The starting design was a 75-residue minibinder that laid two helices against the Coenzyme Q-binding protein COQ10 START domain-containing protein from Actinomycetes. All structures and binding effects described here were computed, not measured, and may be mistaken.

Target sequence: MHVVHSTCPGAGTADAVWKVLTDCEAFPDFMEGVNEVTISGEDGDRRTSSWVVELKGSEMEWDQEDVLDPERRRWEFRQSDGDLAHYEGYWQVVEDGGTAALELKVEFDVGLPMVAEMIHPAVAKALERYQRDIVEQSA

Starting sequence: SEEEVEKAIEERFEELKEKADEIEDKAENGGEEEADEIYEMAKDLDEELDEAFFAAIEFFKKERKEEKKKEKKKQ

This is the structural model for those sequences.
């Protein structure tokens, strides 16, 4: 089990960050390595989505359950089925005066027992890059 | 067999770790005239690591799909 917990400061407003973050079907337009995101269902504050993301040239595919709280600007997620052994966490927009930062916490296991410790830095780096891409897109 | 492929994957990553140790040692003990060589060695190692990761990921994805098929048939 590996954990990424990082906060990325930005120059945009909390609403701008939240809008870019939750419009996740657009991620392939500005995030290298995110090939496809499809929102497959929405019901109240719950959403289901499907993801195709590259890891070292291989496409990792999974289905994901999302719980969004627009008032808190918080998005909790977990894999419901897919290529990963474990994937669960949250995005949280953190407001500091007139600008916002984006918090990410993810617990994950790629399910590759022999290479897990060697590959998790690459996964963490990719997640932190996506985080940065979101805050930059929102500015 | 699956065990033979898993062992080959382990041996490959151990080999690549040894190459990384060699590059680190050369960088600590070398002079400026070795900087270009160290850079090319590091670049080659990154490419080998990417290929090794890709092969390992594809192998374990296939194993997981086969395990899911077996579990589904038992239901």
């Amino acid at each position: 089990m590996h954990v990424v917990h990082s906060t990325c400061p930005g120059a945009g407003t909390a609403d701008a960050v939240w809008k870019v973050l939750t419009d996740c079907e657009a991620f392939p337009d500005f995030m290298e390595g995110v090939n496809e995101v499809t929102i497959s269902g929405e019901d109240g504050d719950r959403r289901t989505s499907s993801w195709v993301v590259e890891l070292k040239g291989s496409e990792m595919e999974w289905d994901q359950e999302d719980v969004l709280d627009p008032e808190r600007r918080r998005w909790e997620f977990r894999q419901s089925d897919g290529d990963l052994a474990h994937y669960e966490g949250y995005w949280q927009v953190v407001e500091d005066g007139g600008t916002a930062a984006l918090e990410l916490k993810v617990e994950f296991d790629v399910g590759l027992p022999m290479v897990a410790e060697m590959i998790h830095p690459a996964v963490a780096k990719a997640l932190e890059r996506y985080q940065r891409d979101i805050v930059e897109q929102s500015a | 067999s699956e065990e033979e492929v898993e062992k080959a994957i382990e041996e490959r990553f151990e080999e690549l770790k040894e190459k990384a140790d060699e590059i680190e040692d050369k960088a600590e003990n070398g002079g400026e005239e070795e900087a270009d060589e160290i850079y090319e060695m590091a670049k080659d190692l990154d490419e080998e690591l990417d290929e090794a990761f890709f092969a390992a990921i594809e192998f374990f994805k296939k194993e997981r799909k086969e395990e899911k098929k077996k579990e589904k048939k038992k239901q």

On the binder's first helix, Glu6 and Glu10 lay against target Met114, and Phe13 against target Val115 and Met118. On the second, Phe53, Ile57 and Phe60 covered a largely nonpolar surface that included target Leu55, Leu112 and Ile119. Binder Asp50 and Lys68 formed salt bridges with target Lys56 and Asp81, respectively.

The predicted affinity of the first mutant, Glu6Ile, was essentially unaltered. The first-helix glutamate had rested against target Met114, whereas isoleucine only grazed it, and binder Arg64 lost contact with target Ala85. The added hydrophobicity apparently found little to cover, and the mutation was dropped.

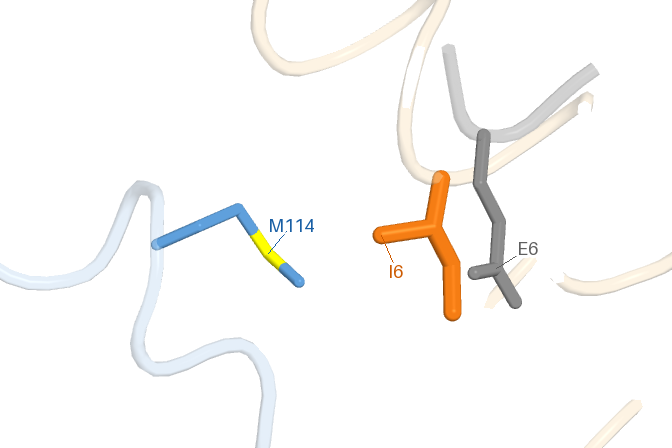
Glu6Ile near target Met114, with the old side chain in gray, the new one in orange and target residues in blue. These views use one predicted model apiece and draw its polar contacts as dashes; the text goes by what most predictions agree on, which may be fewer bonds.

According to the structural model, Ala56Val increased binding. The second-helix alanine had scarcely reached target Leu112 and Val115, while valine sat against Val115, plausibly filling a nonpolar gap. The binder also shifted, bringing Ile9 and Glu10 onto target Leu112 and drawing Phe54 away from target Gly57 and Ser58. This mutant became the working design.

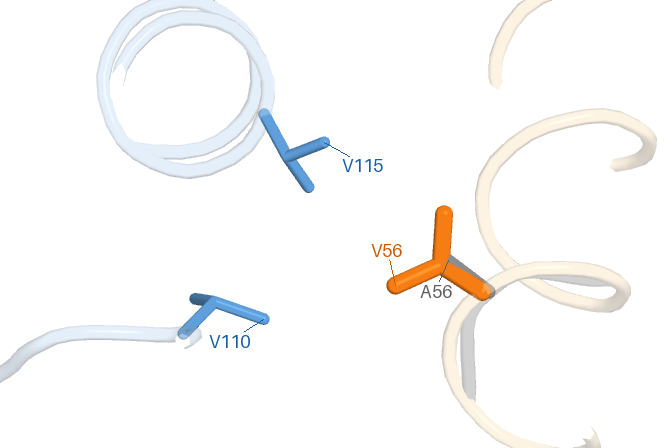
Ala56Val with target Val110 and Val115, the old binder superposed on the new pose.

For the Asp50Glu mutant, binding probably deteriorated sharply. Both second-helix side chains touched target Lys56, but only aspartate formed the salt bridge. The extra methylene presumably misplaced the carboxylate, and Asp50 was retained.

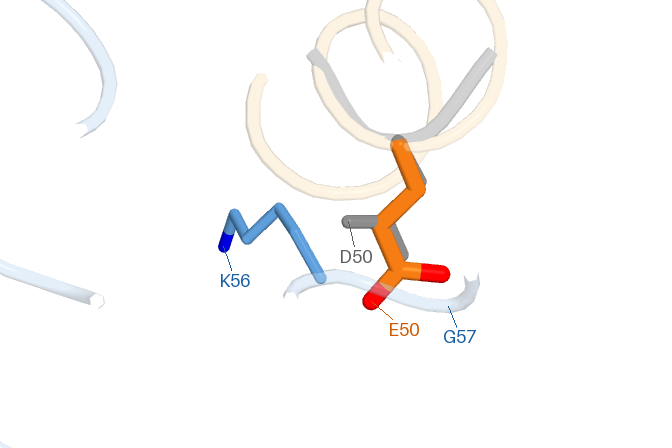
Asp50Glu with target Lys56 and Gly57.

With Glu10Lys, predicted binding came out much weaker than for the working design. Glutamate had lain against target Leu112, whereas lysine made no lasting contact. The binder moved, and despite new contacts elsewhere, Ile9 left target Leu112 while Phe13 and Lys17 left target Met114. The charge reversal may have unseated the first helix from this loop, and it was discarded.

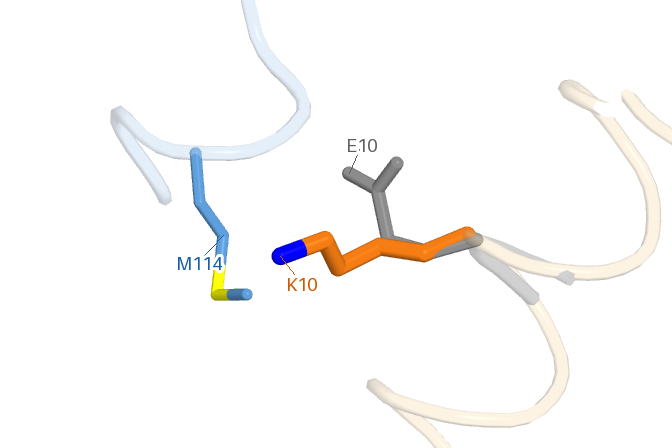
Glu10Lys near target Met114, the old binder superposed on the new pose.

Ala20Arg was modeled next and appeared to enhance binding. Alanine, farther along the first helix, had only brushed Met118 in the target's helix. Arginine lay against that methionine, probably using the aliphatic part of its long side chain. The mutation entered the working design.

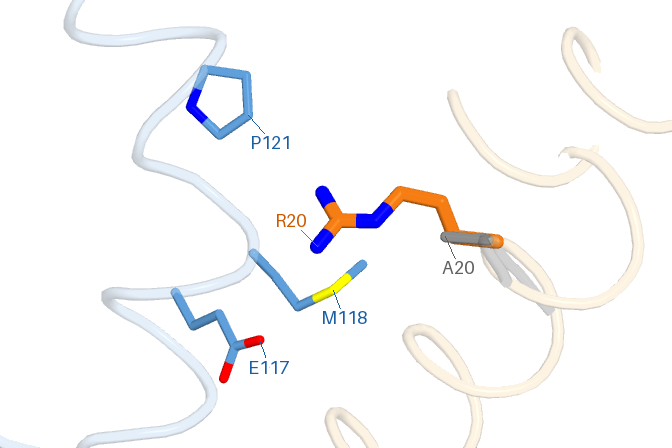
Ala20Arg with target Glu117, Met118 and Pro121.

Predicted affinity for Phe60Val was severely compromised. The second-helix ring had covered target Val110 and Leu112, and with valine the complex could not be modeled reliably. In this sequence context, the smaller side chain may have left that nonpolar patch uncovered. The working design was unchanged.

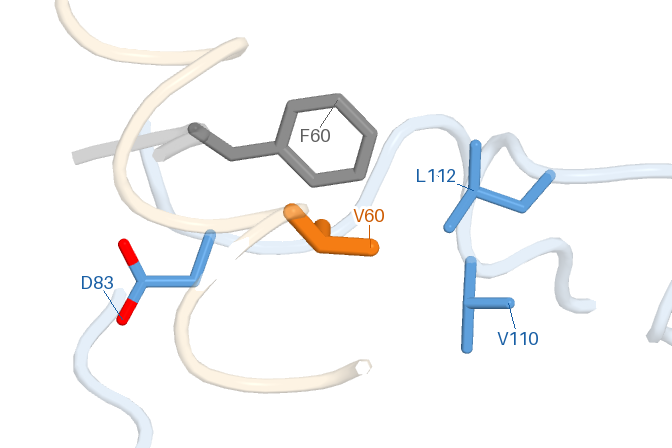
Phe60Val with target Asp83, Val110 and Leu112.

In the structural model, the combination of Val5Ile, Glu58Lys and Phe60Val increased binding. Binder positions 5 and 58 made no persistent target contact before or after, and Val60 met target Asp83 instead of Val110 and Leu112. Binder Val56 now reached target Leu112, Leu49 reached target Met118, and Glu10 traded target Leu112 and Met114 for Pro113. Because Phe60Val alone had fared poorly, its effect evidently depended on one or both accompanying mutations, although the contacts did not show how. All three were carried forward.

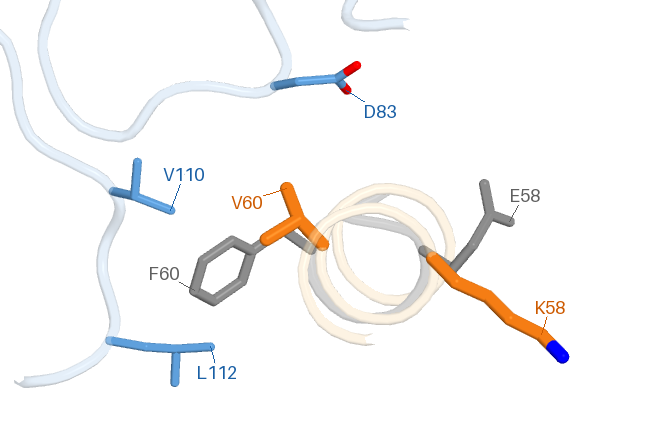
Phe60Val and Glu58Lys with target Asp83, Val110 and Leu112.

For the mutant combining Phe13Ser, Arg20Glu and Leu49Gln, binding probably deteriorated greatly. All three original side chains had touched target Met118, with Phe13 also meeting target Met114 and Val115, and Leu49 meeting target Lys56. No dependable binding geometry emerged for the mutant. Loss of nonpolar cover around Met118 was a likely cause, but no single mutation could be blamed, and none was kept.

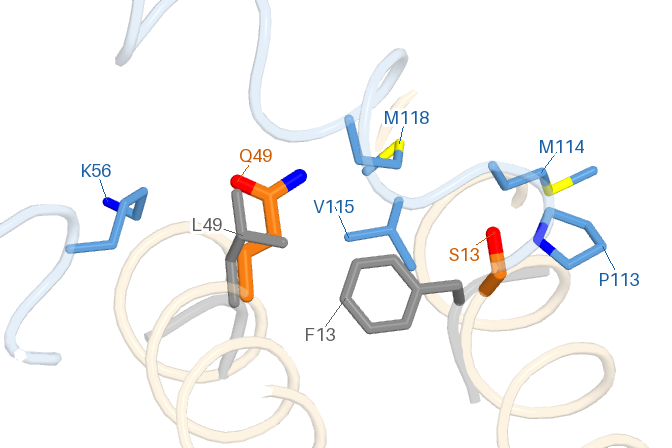
Phe13Ser and Leu49Gln with target Lys56, Pro113, Met114, Val115 and Met118, the mutant superposed on the earlier design's pose.

With Arg20Tyr, computed binding came out far weaker than for the working design. Arginine's contact with target Met118 gave way to an uncertain placement of the whole binder. A rigid ring may have fitted poorly where a flexible, charged chain had lain, so Arg20 stayed.

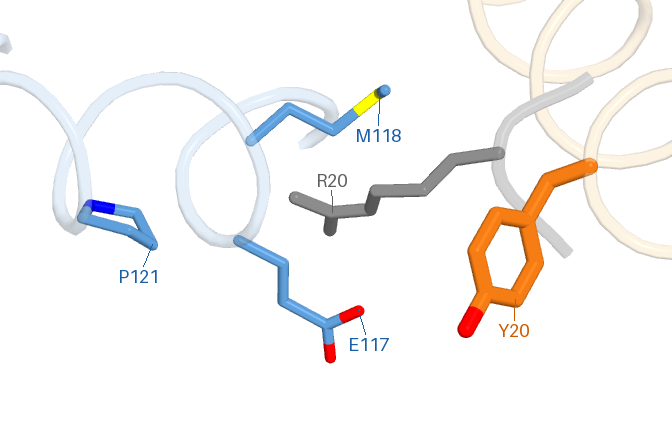
Arg20Tyr with target Glu117, Met118 and Pro121.

When Lys68Arg was modeled, it appeared to impair binding severely. Lysine, late in the second helix, had formed a salt bridge with target Asp81, and the arginine mutant could not be positioned with confidence. Since the charge was preserved, the bulkier guanidinium group may have been responsible, but the contacts did not explain so large an effect. Lys68 was kept.

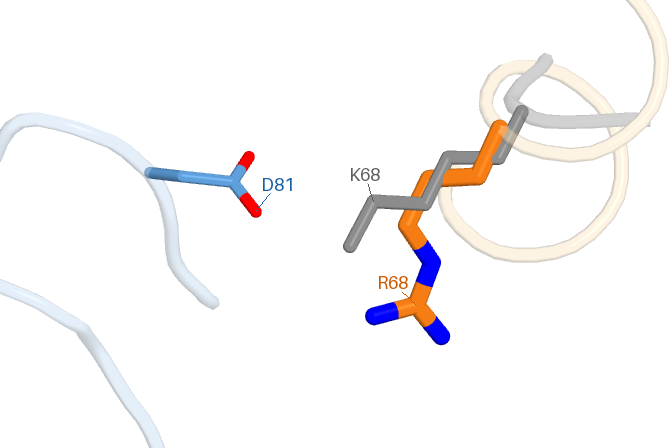
Lys68Arg near target Asp81, the mutant superposed on the earlier design's pose.

Predicted affinity for Ile57Gln was heavily compromised. The second-helix isoleucine had rested on Ser58 and Met60 of a target strand, and glutamine kept only Met60. Binder Glu6, Glu10 and Lys17 lost contacts with the target's Leu112–Met114 loop. Gains elsewhere, including a salt bridge from binder Lys17 to target Glu117, did not compensate. A polar amide probably suited this site poorly, and the mutation was dropped.

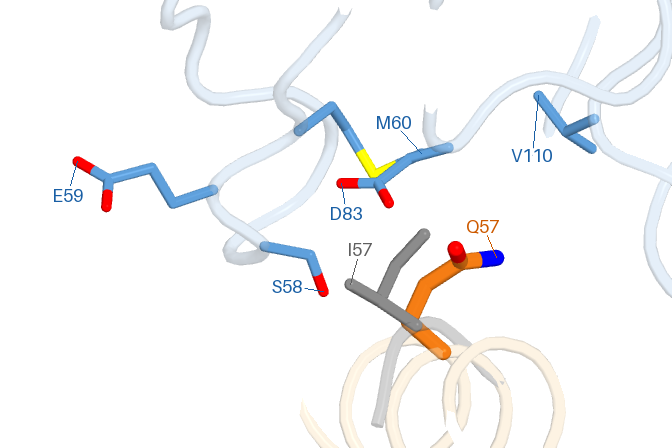
Ile57Gln with target Ser58, Glu59, Met60, Asp83 and Val110.

According to the structural model, Ile9Leu left binding about the same. Either isomer on the first helix lay against target Leu112, suggesting that nonpolar bulk mattered more than branching there. Binder Ile57 lost its contact with target Ser58 at no evident cost. The working design kept Ile9.

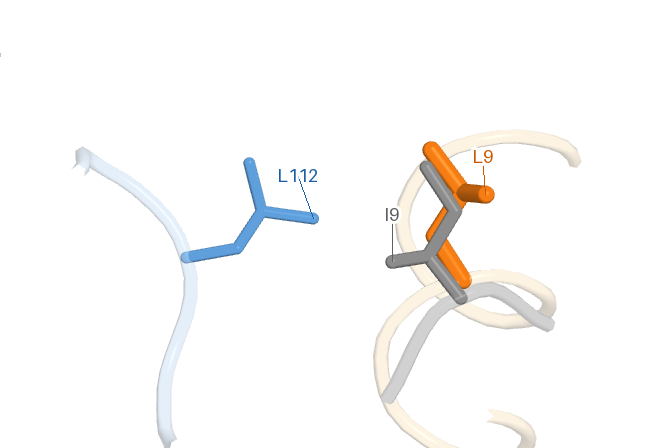
Ile9Leu with target Leu112.

For the Phe13Asp mutant, binding probably deteriorated markedly. The ring had lain across target Met114, Val115 and Met118, and with aspartate no trustworthy complex was obtained. A short carboxylate would cover little of this patch and be costly to bury, and the mutation was not adopted.

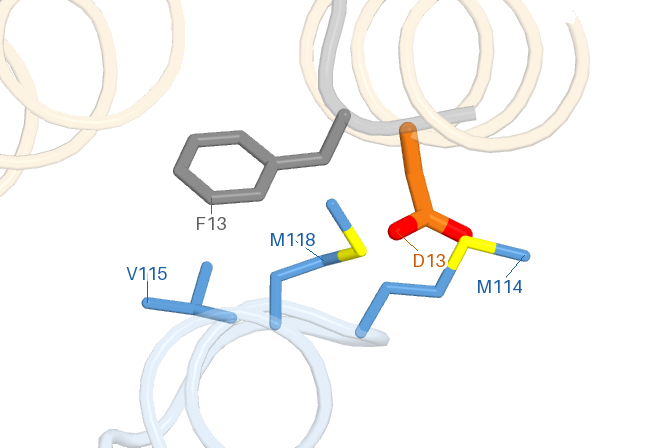
Phe13Asp with target Met114, Val115 and Met118, the mutant superposed on the earlier design's pose.

With Phe13Gln, predicted binding came out much weaker than for the working design. The longer, neutral side chain also left the binder without a reliable placement. Loss of the large nonpolar ring against target Met114, Val115 and Met118 therefore seemed a better explanation than charge alone. Phe13 remained.

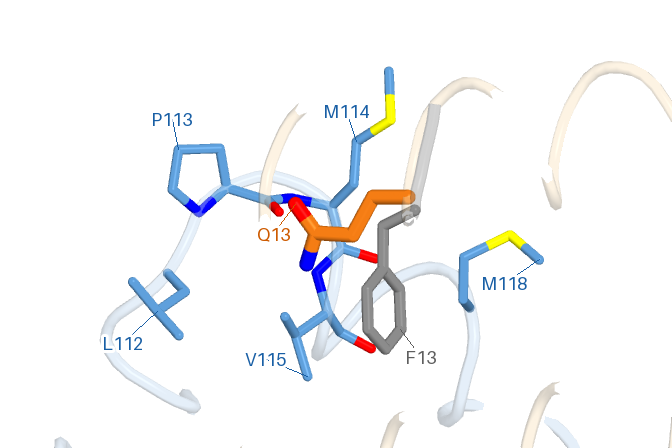
Phe13Gln with target Leu112, Pro113, Met114, Val115 and Met118, the mutant superposed on the earlier design's pose.

Lys68Glu, when modeled, appeared to impair binding. The salt bridge to target Asp81 disappeared and glutamate found no stable partner, as expected for like charges. The penalty was smaller than for arginine, so charge alone could not account for this position's preference. The mutation was discarded.

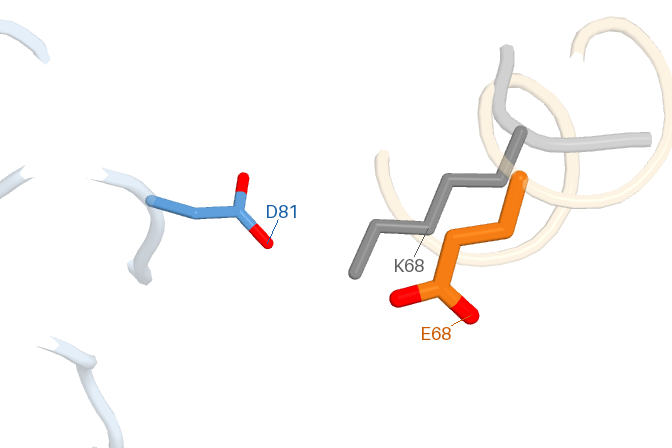
Lys68Glu near target Asp81.

Predicted affinity for Lys61Arg was essentially unaltered. Arginine preserved this second-helix position's salt bridge with target Asp83 and added a hydrogen bond to the backbone of target Glu59, while binder Ile57 lost contact with target Ser58. Either cation apparently served, and Lys61 was retained.

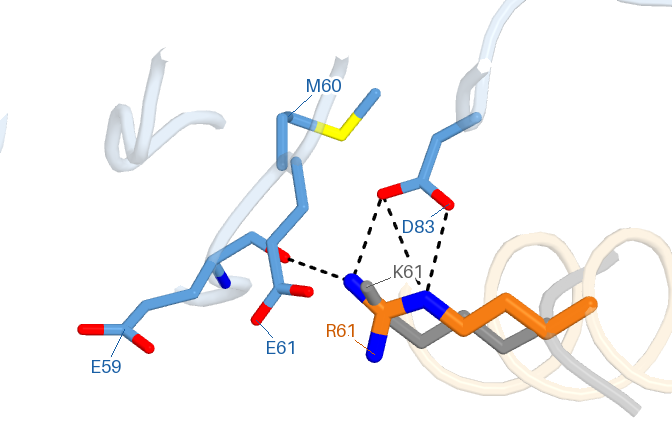
Lys61Arg with target Glu59, Met60, Glu61 and Asp83.

The best design overall carried Val5Ile, Ala20Arg, Ala56Val, Glu58Lys and Phe60Val. Its interface was modeled with confidence, and its predicted binding was far better than that of the starting design.

Final sequence: SEEEIEKAIEERFEELKEKRDEIEDKAENGGEEEADEIYEMAKDLDEELDEAFFAVIKFVKKERKEEKKKEKKKQ

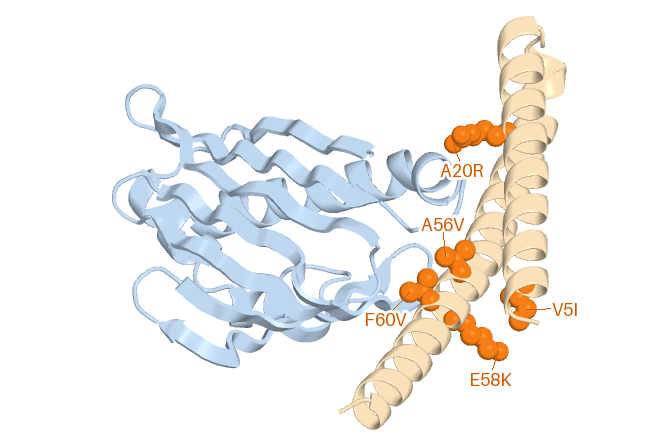
The final complex, with the target in pale blue, the binder in pale orange and side chains that differ from the start as orange spheres.

Overall, the predictions favored nonpolar cover of the target's surface from Leu112 to Ile119 and of its Met60. On the binder, this meant phenylalanine at 13, valine rather than alanine at 56, isoleucine at 57, isoleucine or leucine at 9, and the long chain of arginine at 20. Binder Phe53 also made broad contact, although it was never varied.

Around this core, the predictions favored binder Asp50 opposite target Lys56, and cations facing target Asp81 and Asp83: lysine at 68, lysine or arginine at 61, and the untested Arg64. They disfavored polar residues at binder positions 13 and 57, lysine at 10, tyrosine at 20, glutamate at 68, and even the charge-preserving Asp50Glu and Lys68Arg. Valine at binder position 60 was favored only in the company of Val5Ile and Glu58Lys.